# Fitting a nanobody to a tetratricopeptide repeat protein

The target is a tetratricopeptide repeat-containing protein from Filimonas, possibly a single domain of it. The binding site spans several helices and adjoining loop residues, and mixes nonpolar side chains with amides and acids.

Target sequence: MKNTARFQHAFEAANDNNNHEAAIELYNLEIINDPNNYVAWNNRGISRVQLGIEQENRDLILDGISDFRKALEIADKNSIKGHDNAEANLEWANKILTDFD

Starting nanobody (VHH): QVQLVESGGGLVQAGDSLRLACAASGITSKIYAMGWFRQAPGKEREYIARISRRNGSTYYADSVKGRYTISRDNAKNTAYLQMNSLKPEDTANYYCAARVITTSGGRLGLRRYWGQGTQVTVSS

A model of the two together, with the target as the first chain:
């Protein structure tokens, strides 16, 4: 799977600039261009959870959980093994929701 | 990356009140919950209260429920523990903790940061 310039810009927005709103928009475009890019789904999920915590918005955290589930679905269909960030992320996101009571 | 400093401990009489504060600094935008633990000599550390970032929802252990109130000031990144009707059994070292979401590459993580503790001693 090759990363596009758009994917790289999304990654930098989230990880270098802590700009999760910009990262989500760029991942949206990447997912439209390649809906099977499970890394884009996973990374949008991360930015949605981060933004949800910052904004105290439970629905954004749920949207991130949905993204992790989609990433897992795609990875399973393509027999990708040995590296399952989306499963770990799903577990952590559910724990974060518990603290939102 | 997150530092916690407790204050407000001391020596008080049974029946008195005391207010602890825990000031957080560093990368505080990623804190999603703050809480208090206590440890009396010879006993295991006890989880006594938590306040979440969202809506200020709270948890209290049965041992302090009704006597302790946790609150926070999100703008100051400070959590407070109001302790009323103190008993000698409340004597302990009180620790603040913060739960922080971390991210690295494609992974979320949870990290807990601890303060150094502040001593509360309640005499009869």
């Amino acid at each position: 799977m090759k990363n596009t310039a758009r994917f790289q810009h999304a990654f930098e927005a989230a990880n270098d600039n802590n700009n999760h709103e910009a990262a989500i928009e760029l991942y949206n475009l990447e997912i439209i261009n390649d809906p099977n890019n499970y890394v884009a789904w996973n990374n949008r999920g991360i930015s949605r959870v981060q933004l949800g915590i910052e904004q105290e918005n439970r629905d954004l955290i749920l949207d991130g959980i949905s993204d992790f589930r989609k990433a897992l679905e795609i990875a399973d269909k393509n027999s990708i093994k040995g590296h399952d960030n989306a499963e770990a992320n799903l577990e952590w996101a559910n724990k974060i929701l518990t603290d939102f009571d | 990356q997150v530092q916690l400093v407790e204050s407000g401990g001391g020596l008080v009489q049974a029946g008195d009140s005391l207010r602890l504060a825990c000031a957080a600094s560093g990368i505080t935008s990623k804190i999603y919950a703050m809480g208090w633990f206590r440890q009396a000599p010879g006993k295991e550390r006890e989880y006594i209260a938590r306040i979440s970032r969202r809506n200020g929802s709270t948890y209290y252990a049965d041992s302090v429920k009704g006597r302790y109130t946790i609150s926070r000031d999100n703008a100051k990144n400070t959590a407070y523990l109001q302790m009323n009707s103190l008993k000698p059994e409340d004597t302990a070292n009180y620790y603040c903790a913060a739960r922080v979401i971390t991210t690295s590459g494609g992974r979320l993580g949870l990290r807990r940061y601890w303060g150094q503790g502040t001593q509360v001693t309640v005499s009869s």

Numbering is sequential along each chain, without an antibody scheme. All structures and binding changes here are computed predictions, not measurements.

At the start, the nanobody's CDR3 lies along the target's helices, while CDR1 and CDR2 meet the region around target E56, D99 and F100. Each design is made from, and compared with, the current lead, initially this starting nanobody.

## R50F, L108F and L110W

With these aromatic substitutions, computed binding goes down. In the lead, binder R50 grazes target D99, L108 nestles among target I46, V49, F68 and N89, and L110 touches target W92. The rings may be too bulky, but the variant has no reliable placement to confirm this.

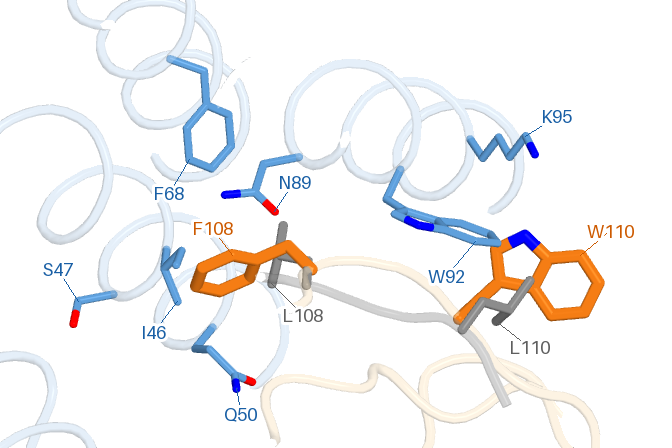
L108F and L110W overlaid on the earlier pose near target F68, N89 and W92, with old side chains gray, new ones orange and target residues blue. In every panel, a dashed line is a polar contact in that particular model; only those that persist from model to model count as bonds in the text.

## R54D, I101P and L110M

Computed binding goes down for this combination. Binder R54 originally meets target R58 and F100, and binder I101 covers target I53 and I96. Proline could distort CDR3, but the uncertain pose leaves its effect, like those of aspartate and methionine, unresolved.

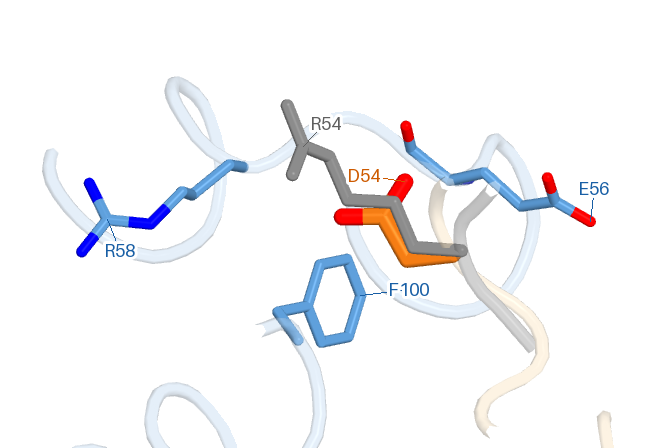
R54D overlaid on the earlier pose, with target E56, R58 and F100.

## R53W, R54S and L108M

Here computed binding goes down. Tryptophan cannot reproduce binder R53's salt bridge to target E56, serine shortens position 54, and methionine replaces a branched side chain with a flexible one. No dependable pose shows which matters, and the starting nanobody remains the lead.

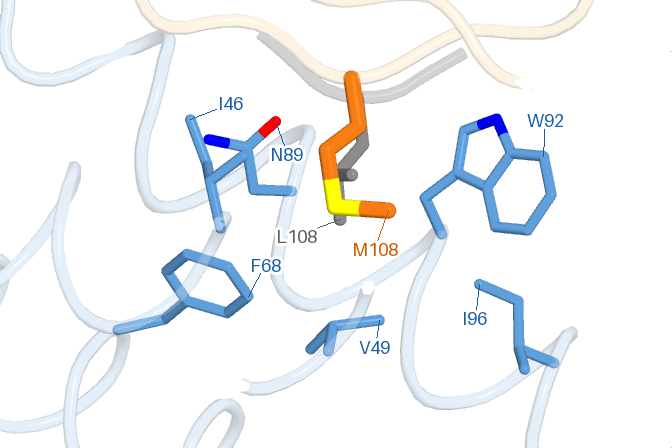
L108M among target I46, V49, F68 and W92.

## N55L, T103V and L110V

Computed binding goes up sharply, and this design becomes the current lead. Binder L55 reaches target D101, where asparagine had no stable partner. V103 gives up threonine's hydrogen bond to target Q50 but still rests against Q50 and I46. V110 keeps target W92 and adds I96, while binder Y32 and S52 gain target F100. Better nonpolar fit is a plausible explanation, though no mutation is tested alone.

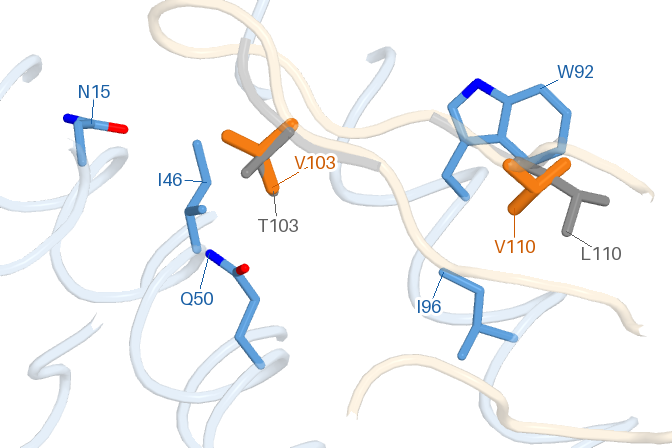
T103V and L110V beside target I46, Q50, W92 and I96.

## R53W, L55R and V110L

These mutations send computed binding far down. The pose shifts, and binder W53 loses arginine's whole network, including the salt bridge to target E56. Binder R55 meets target Q55 instead of D101, L110 loses target I96, and binder Y32 and S52 leave target F100. Both CDR2 and CDR3 appear less well seated.

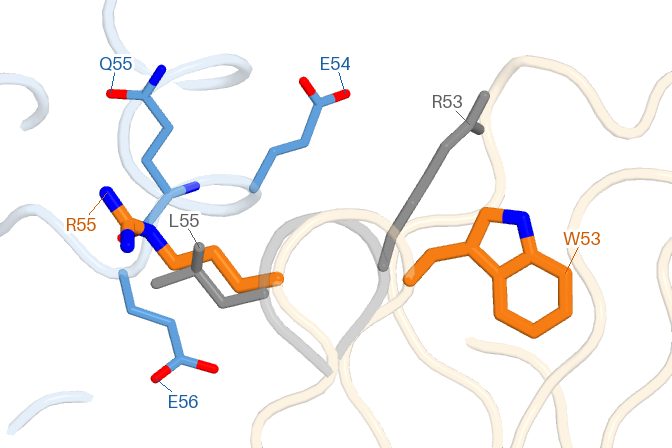
R53W and L55R near target E54, Q55 and E56, with the old binder overlaid on the new pose.

## S52D, I101V and R107K

Computed binding goes down steeply. In the lead, binder S52 hydrogen-bonds to the backbone of target D101, I101 touches target I53 and I96, and R107 bonds to target N85. Aspartate might be repelled by the nearby acids, but the variant's placement is too uncertain to tell.

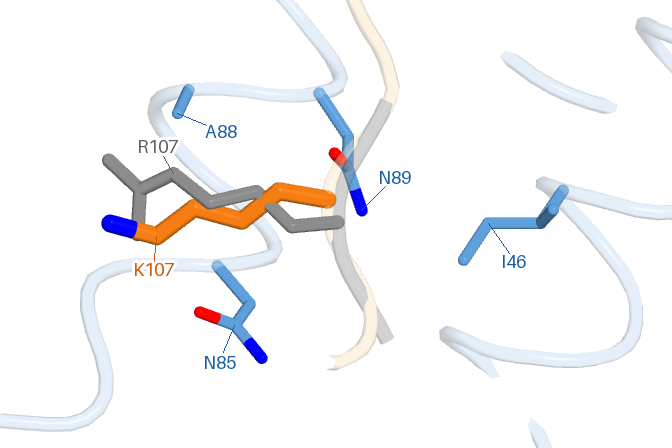
R107K near target I46, N85, A88 and N89.

## S52L, R54S and G109S

Computed binding goes up, and the design takes over as lead. Binder L52 trades serine's hydrogen bond for contact with target E56, keeping F100. Binder S54 bonds to the backbone of target E54, shedding both arginine's salt bridge to target D101 and its like-charge approach to target R58. Binder S109 settles against target W92, and Y32 gains a hydrogen bond to target D99. R54S also appeared in an earlier losing design, so its value may depend on accompanying mutations.

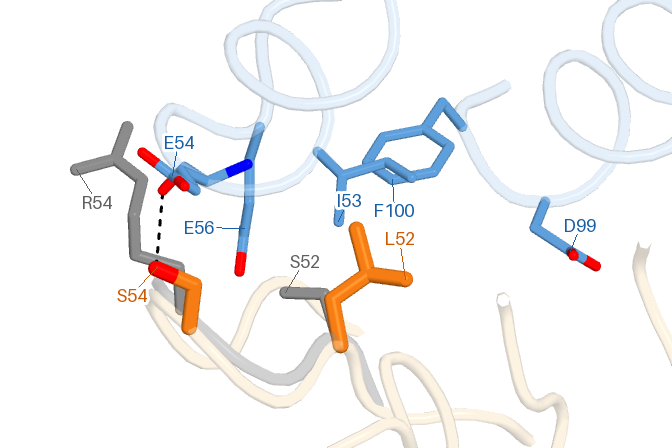
R54S and S52L near target E54, E56 and F100, with the old binder overlaid on the new pose.

## L55F, G105E and V110W

The result is a large move down in computed binding. In a shifted pose, binder F55 leaves target E56 for R58, I61 and L97. Binder E105 bonds through its backbone to target N85, but W110 only brushes target W92, and binder Y32 loses target D99 and F100. The large rings may pull the nanobody out of register.

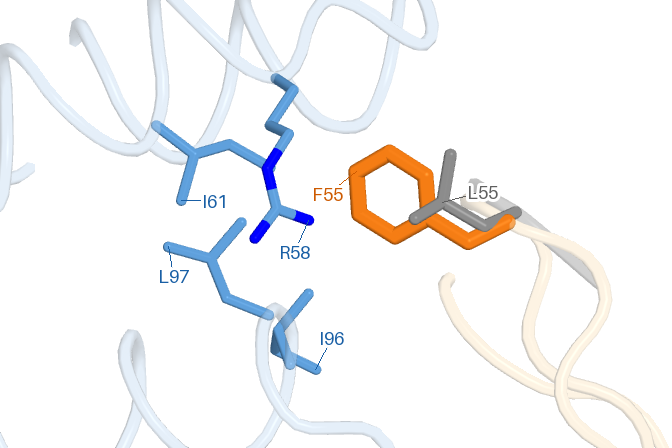
L55F beside target R58, I61 and L97, with the old binder overlaid on the new pose.

## L52S, L55S and R99K

Computed binding goes down with this set. The serines hydrogen-bond to the target's backbone at its C-terminus, replacing the leucines' contacts with target E56. Binder K99 preserves the salt bridge to target D99 but loses arginine's bond to the backbone of target K95. The new polar contacts apparently do not repay these losses.

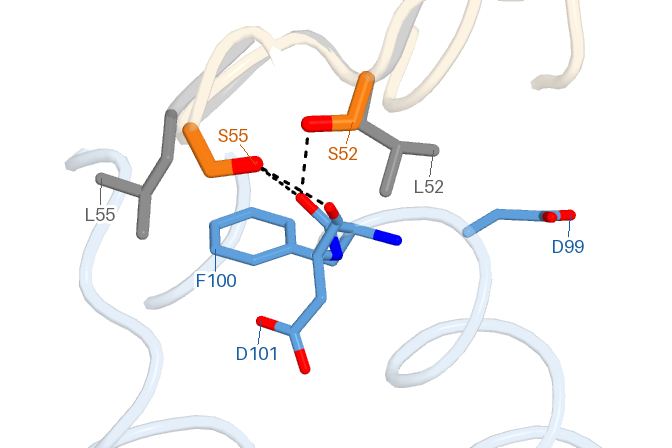
L55S and L52S near target D99, F100 and D101, with the old binder overlaid on the new pose.

## L52S, L55T and I101L

This time computed binding goes down markedly. Neither binder S52 nor T55 finds a lasting partner where the leucines met target E56. Binder L101 touches target Q50 instead of I53, and Y32 loses target D99 and F100. Losses across all the CDRs make the cause hard to assign.

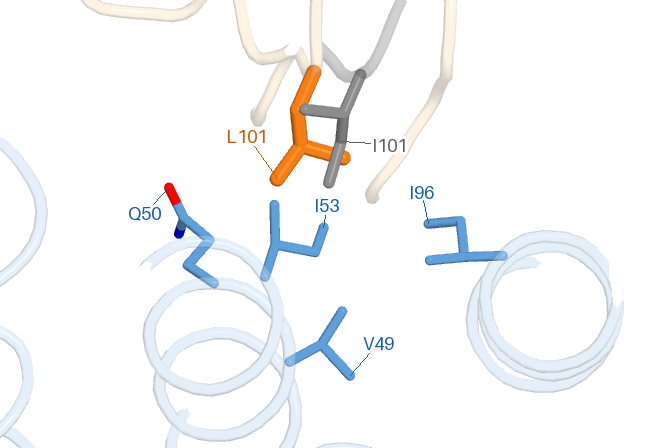
L101, from I101L, with target V49, Q50, I53 and I96.

## L52S, S54R and V110L

Reverting these positions takes computed binding far down. Binder R54 forms a salt bridge to target E54, and L110 retains target W92 and I96. However, binder S52 loses target F100 and scarcely reaches E56, while binder Y32 loses target I96, D99 and F100. A salt bridge seems insufficient to offset the lost packing.

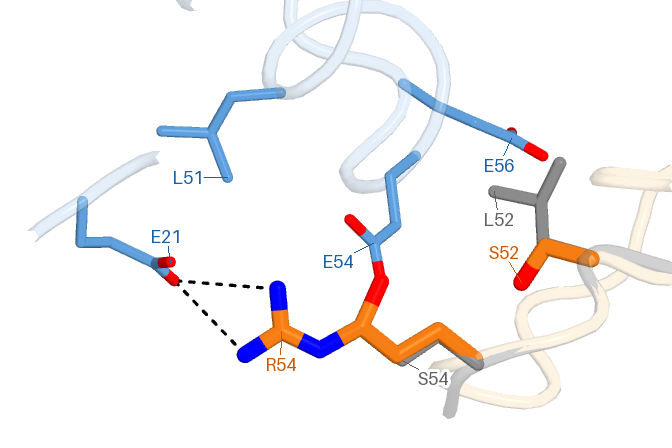
S54R and L52S near target E54 and E56, with the old binder overlaid on the new pose.

## Y32F, G56H and G106N

Computed binding goes down by a wide margin. Without tyrosine's hydroxyl, binder F32 cannot hydrogen-bond to target D99; it also loses F100, keeping I53 and I96. Binder H56 loses glycine's backbone bond to target E56. Binder N106 keeps its backbone bonds and adds a bond to target N43, so the visible damage lies mostly in CDR1 and CDR2.

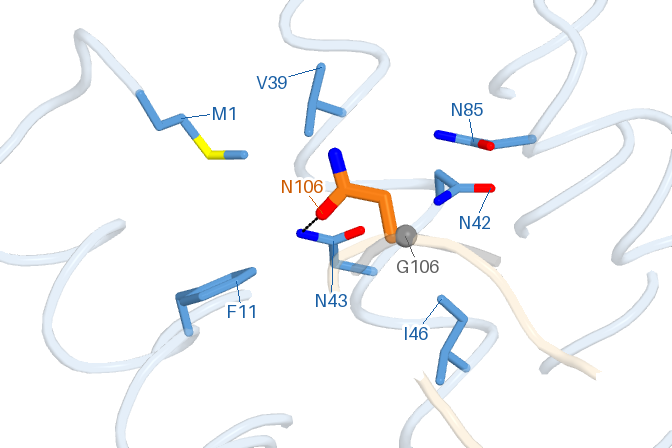
G106N near target N42, N43 and N85.

## S54Y, L55S and S109T

For this design, computed binding goes down. Binder Y54 spreads over target I53, E54 and E56, and S55 adds a side-chain bond to E56. Yet binder G56 and S57 lose their backbone bonds to that glutamate, and T109 drifts from target W92. The new contacts may come at the expense of the loop's fit.

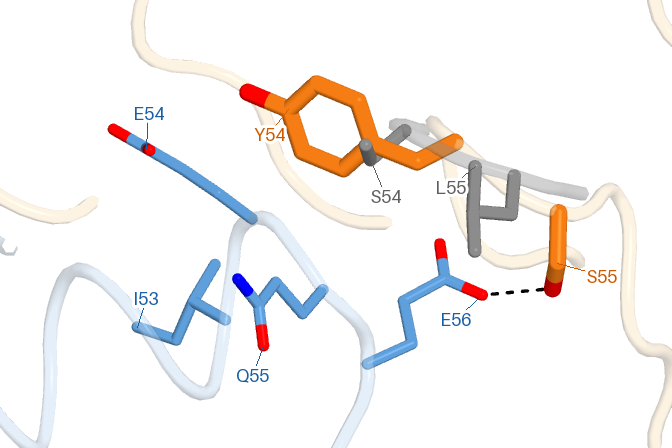
S54Y and L55S beside target I53, E54, Q55 and E56.

## L52I, S57T and I101V

Despite conservative substitutions, computed binding goes down heavily. Binder I52 exchanges target E56 for D99, and T57 abandons serine's bonds to E56 for the backbone of target F100. Binder V101 keeps target I53 and adds I96. Branching near the backbone may disturb how CDR2 holds target E56.

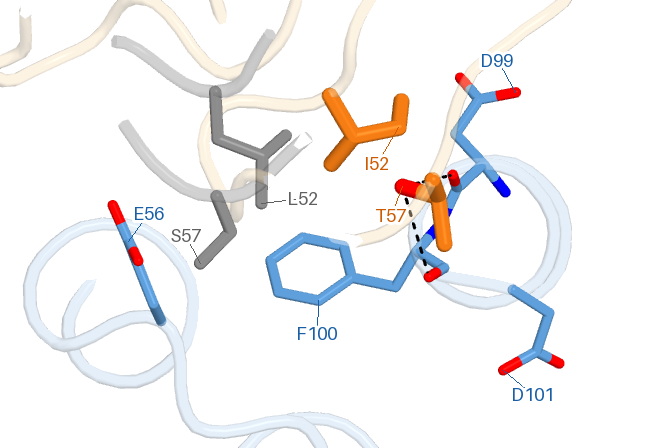
L52I and S57T near target E56, D99 and F100.

## A33V, R50K and L108I

Computed binding goes up, making this the current lead. Binder V33 reaches target D99, where alanine made no consistent contact. K50 shifts the backbone bonding from target D99 to T98 and D101, and binder Y59 gains target F100 and D101. I108 keeps leucine's partners, adding target I46 and a backbone bond to W92. Any of these gains could contribute.

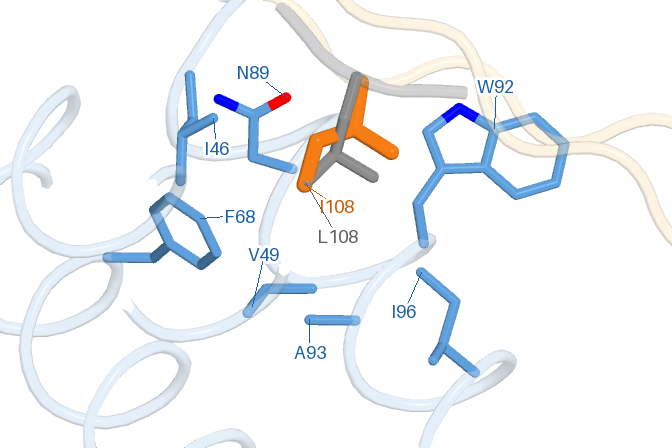
L108I among target I46, V49, F68, N89 and W92.

## Y59W, I108Y and V110M

With these larger side chains, computed binding goes down substantially. Binder W59 loses target F100 and D101. Y108 keeps its backbone bonds but loses target V49 and F68, suggesting a poor fit in the pocket. M110 leaves target W92 and I96 for K95.

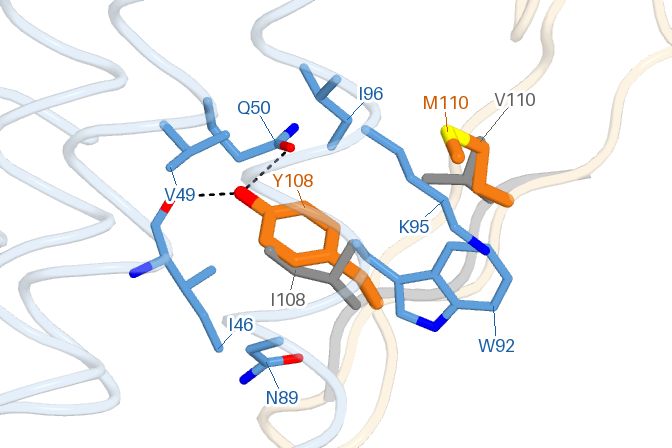
I108Y and V110M near target I46, Q50, W92 and K95.

## What this target wants from a binder

The best design carries forward N55L, T103V, L110V, S52L, R54S, G109S, A33V, R50K and L108I. Its modelled interface is confident, and its predicted binding is far above the start.

Final nanobody: QVQLVESGGGLVQAGDSLRLACAASGITSKIYVMGWFRQAPGKEREYIAKILRSLGSTYYADSVKGRYTISRDNAKNTAYLQMNSLKPEDTANYYCAARVITVSGGRISVRRYWGQGTQVTVSS

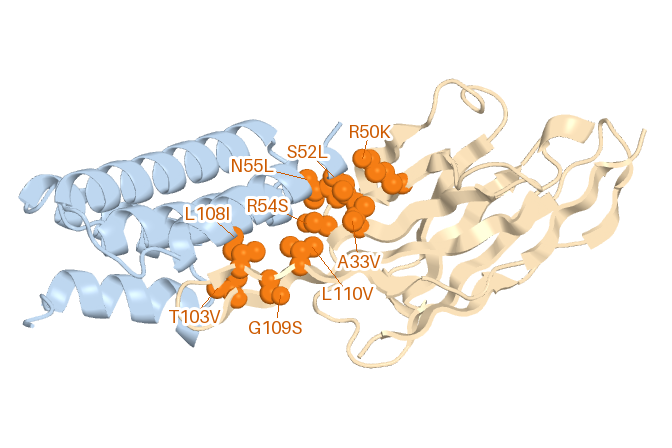
The final complex, with the target pale blue, the binder pale orange and side chains differing from the start as orange spheres.

Because mutations came in groups, these preferences are inferences. Along the helices, the predictions favor compact, branched nonpolar side chains in CDR3: I101 against target I53, V103 against I46 and Q50, I108 in the pocket by V49 and F68, and V110 against W92 and I96. Binder residues 105 to 108 add hydrogen bonds to target N42, N85, N89 and W92.

At the target's acidic C-terminus, the predictions favor binder Y32 and R99 bonding to target D99, with V33, K50 and Y59 alongside. Contact between binder Y32 and target F100 disappears in many losing designs. Around target E56, they favor leucines at binder positions 52 and 55, with small S54, G56 and S57 supplying hydrogen bonds.

The predictions disfavor designs with aromatic rings or methionine at binder 108 or 110, replacements for I101, or polar substitutes for the CDR2 leucines. Extra hydrogen bonds and salt bridges do not appear to compensate when packing is lost.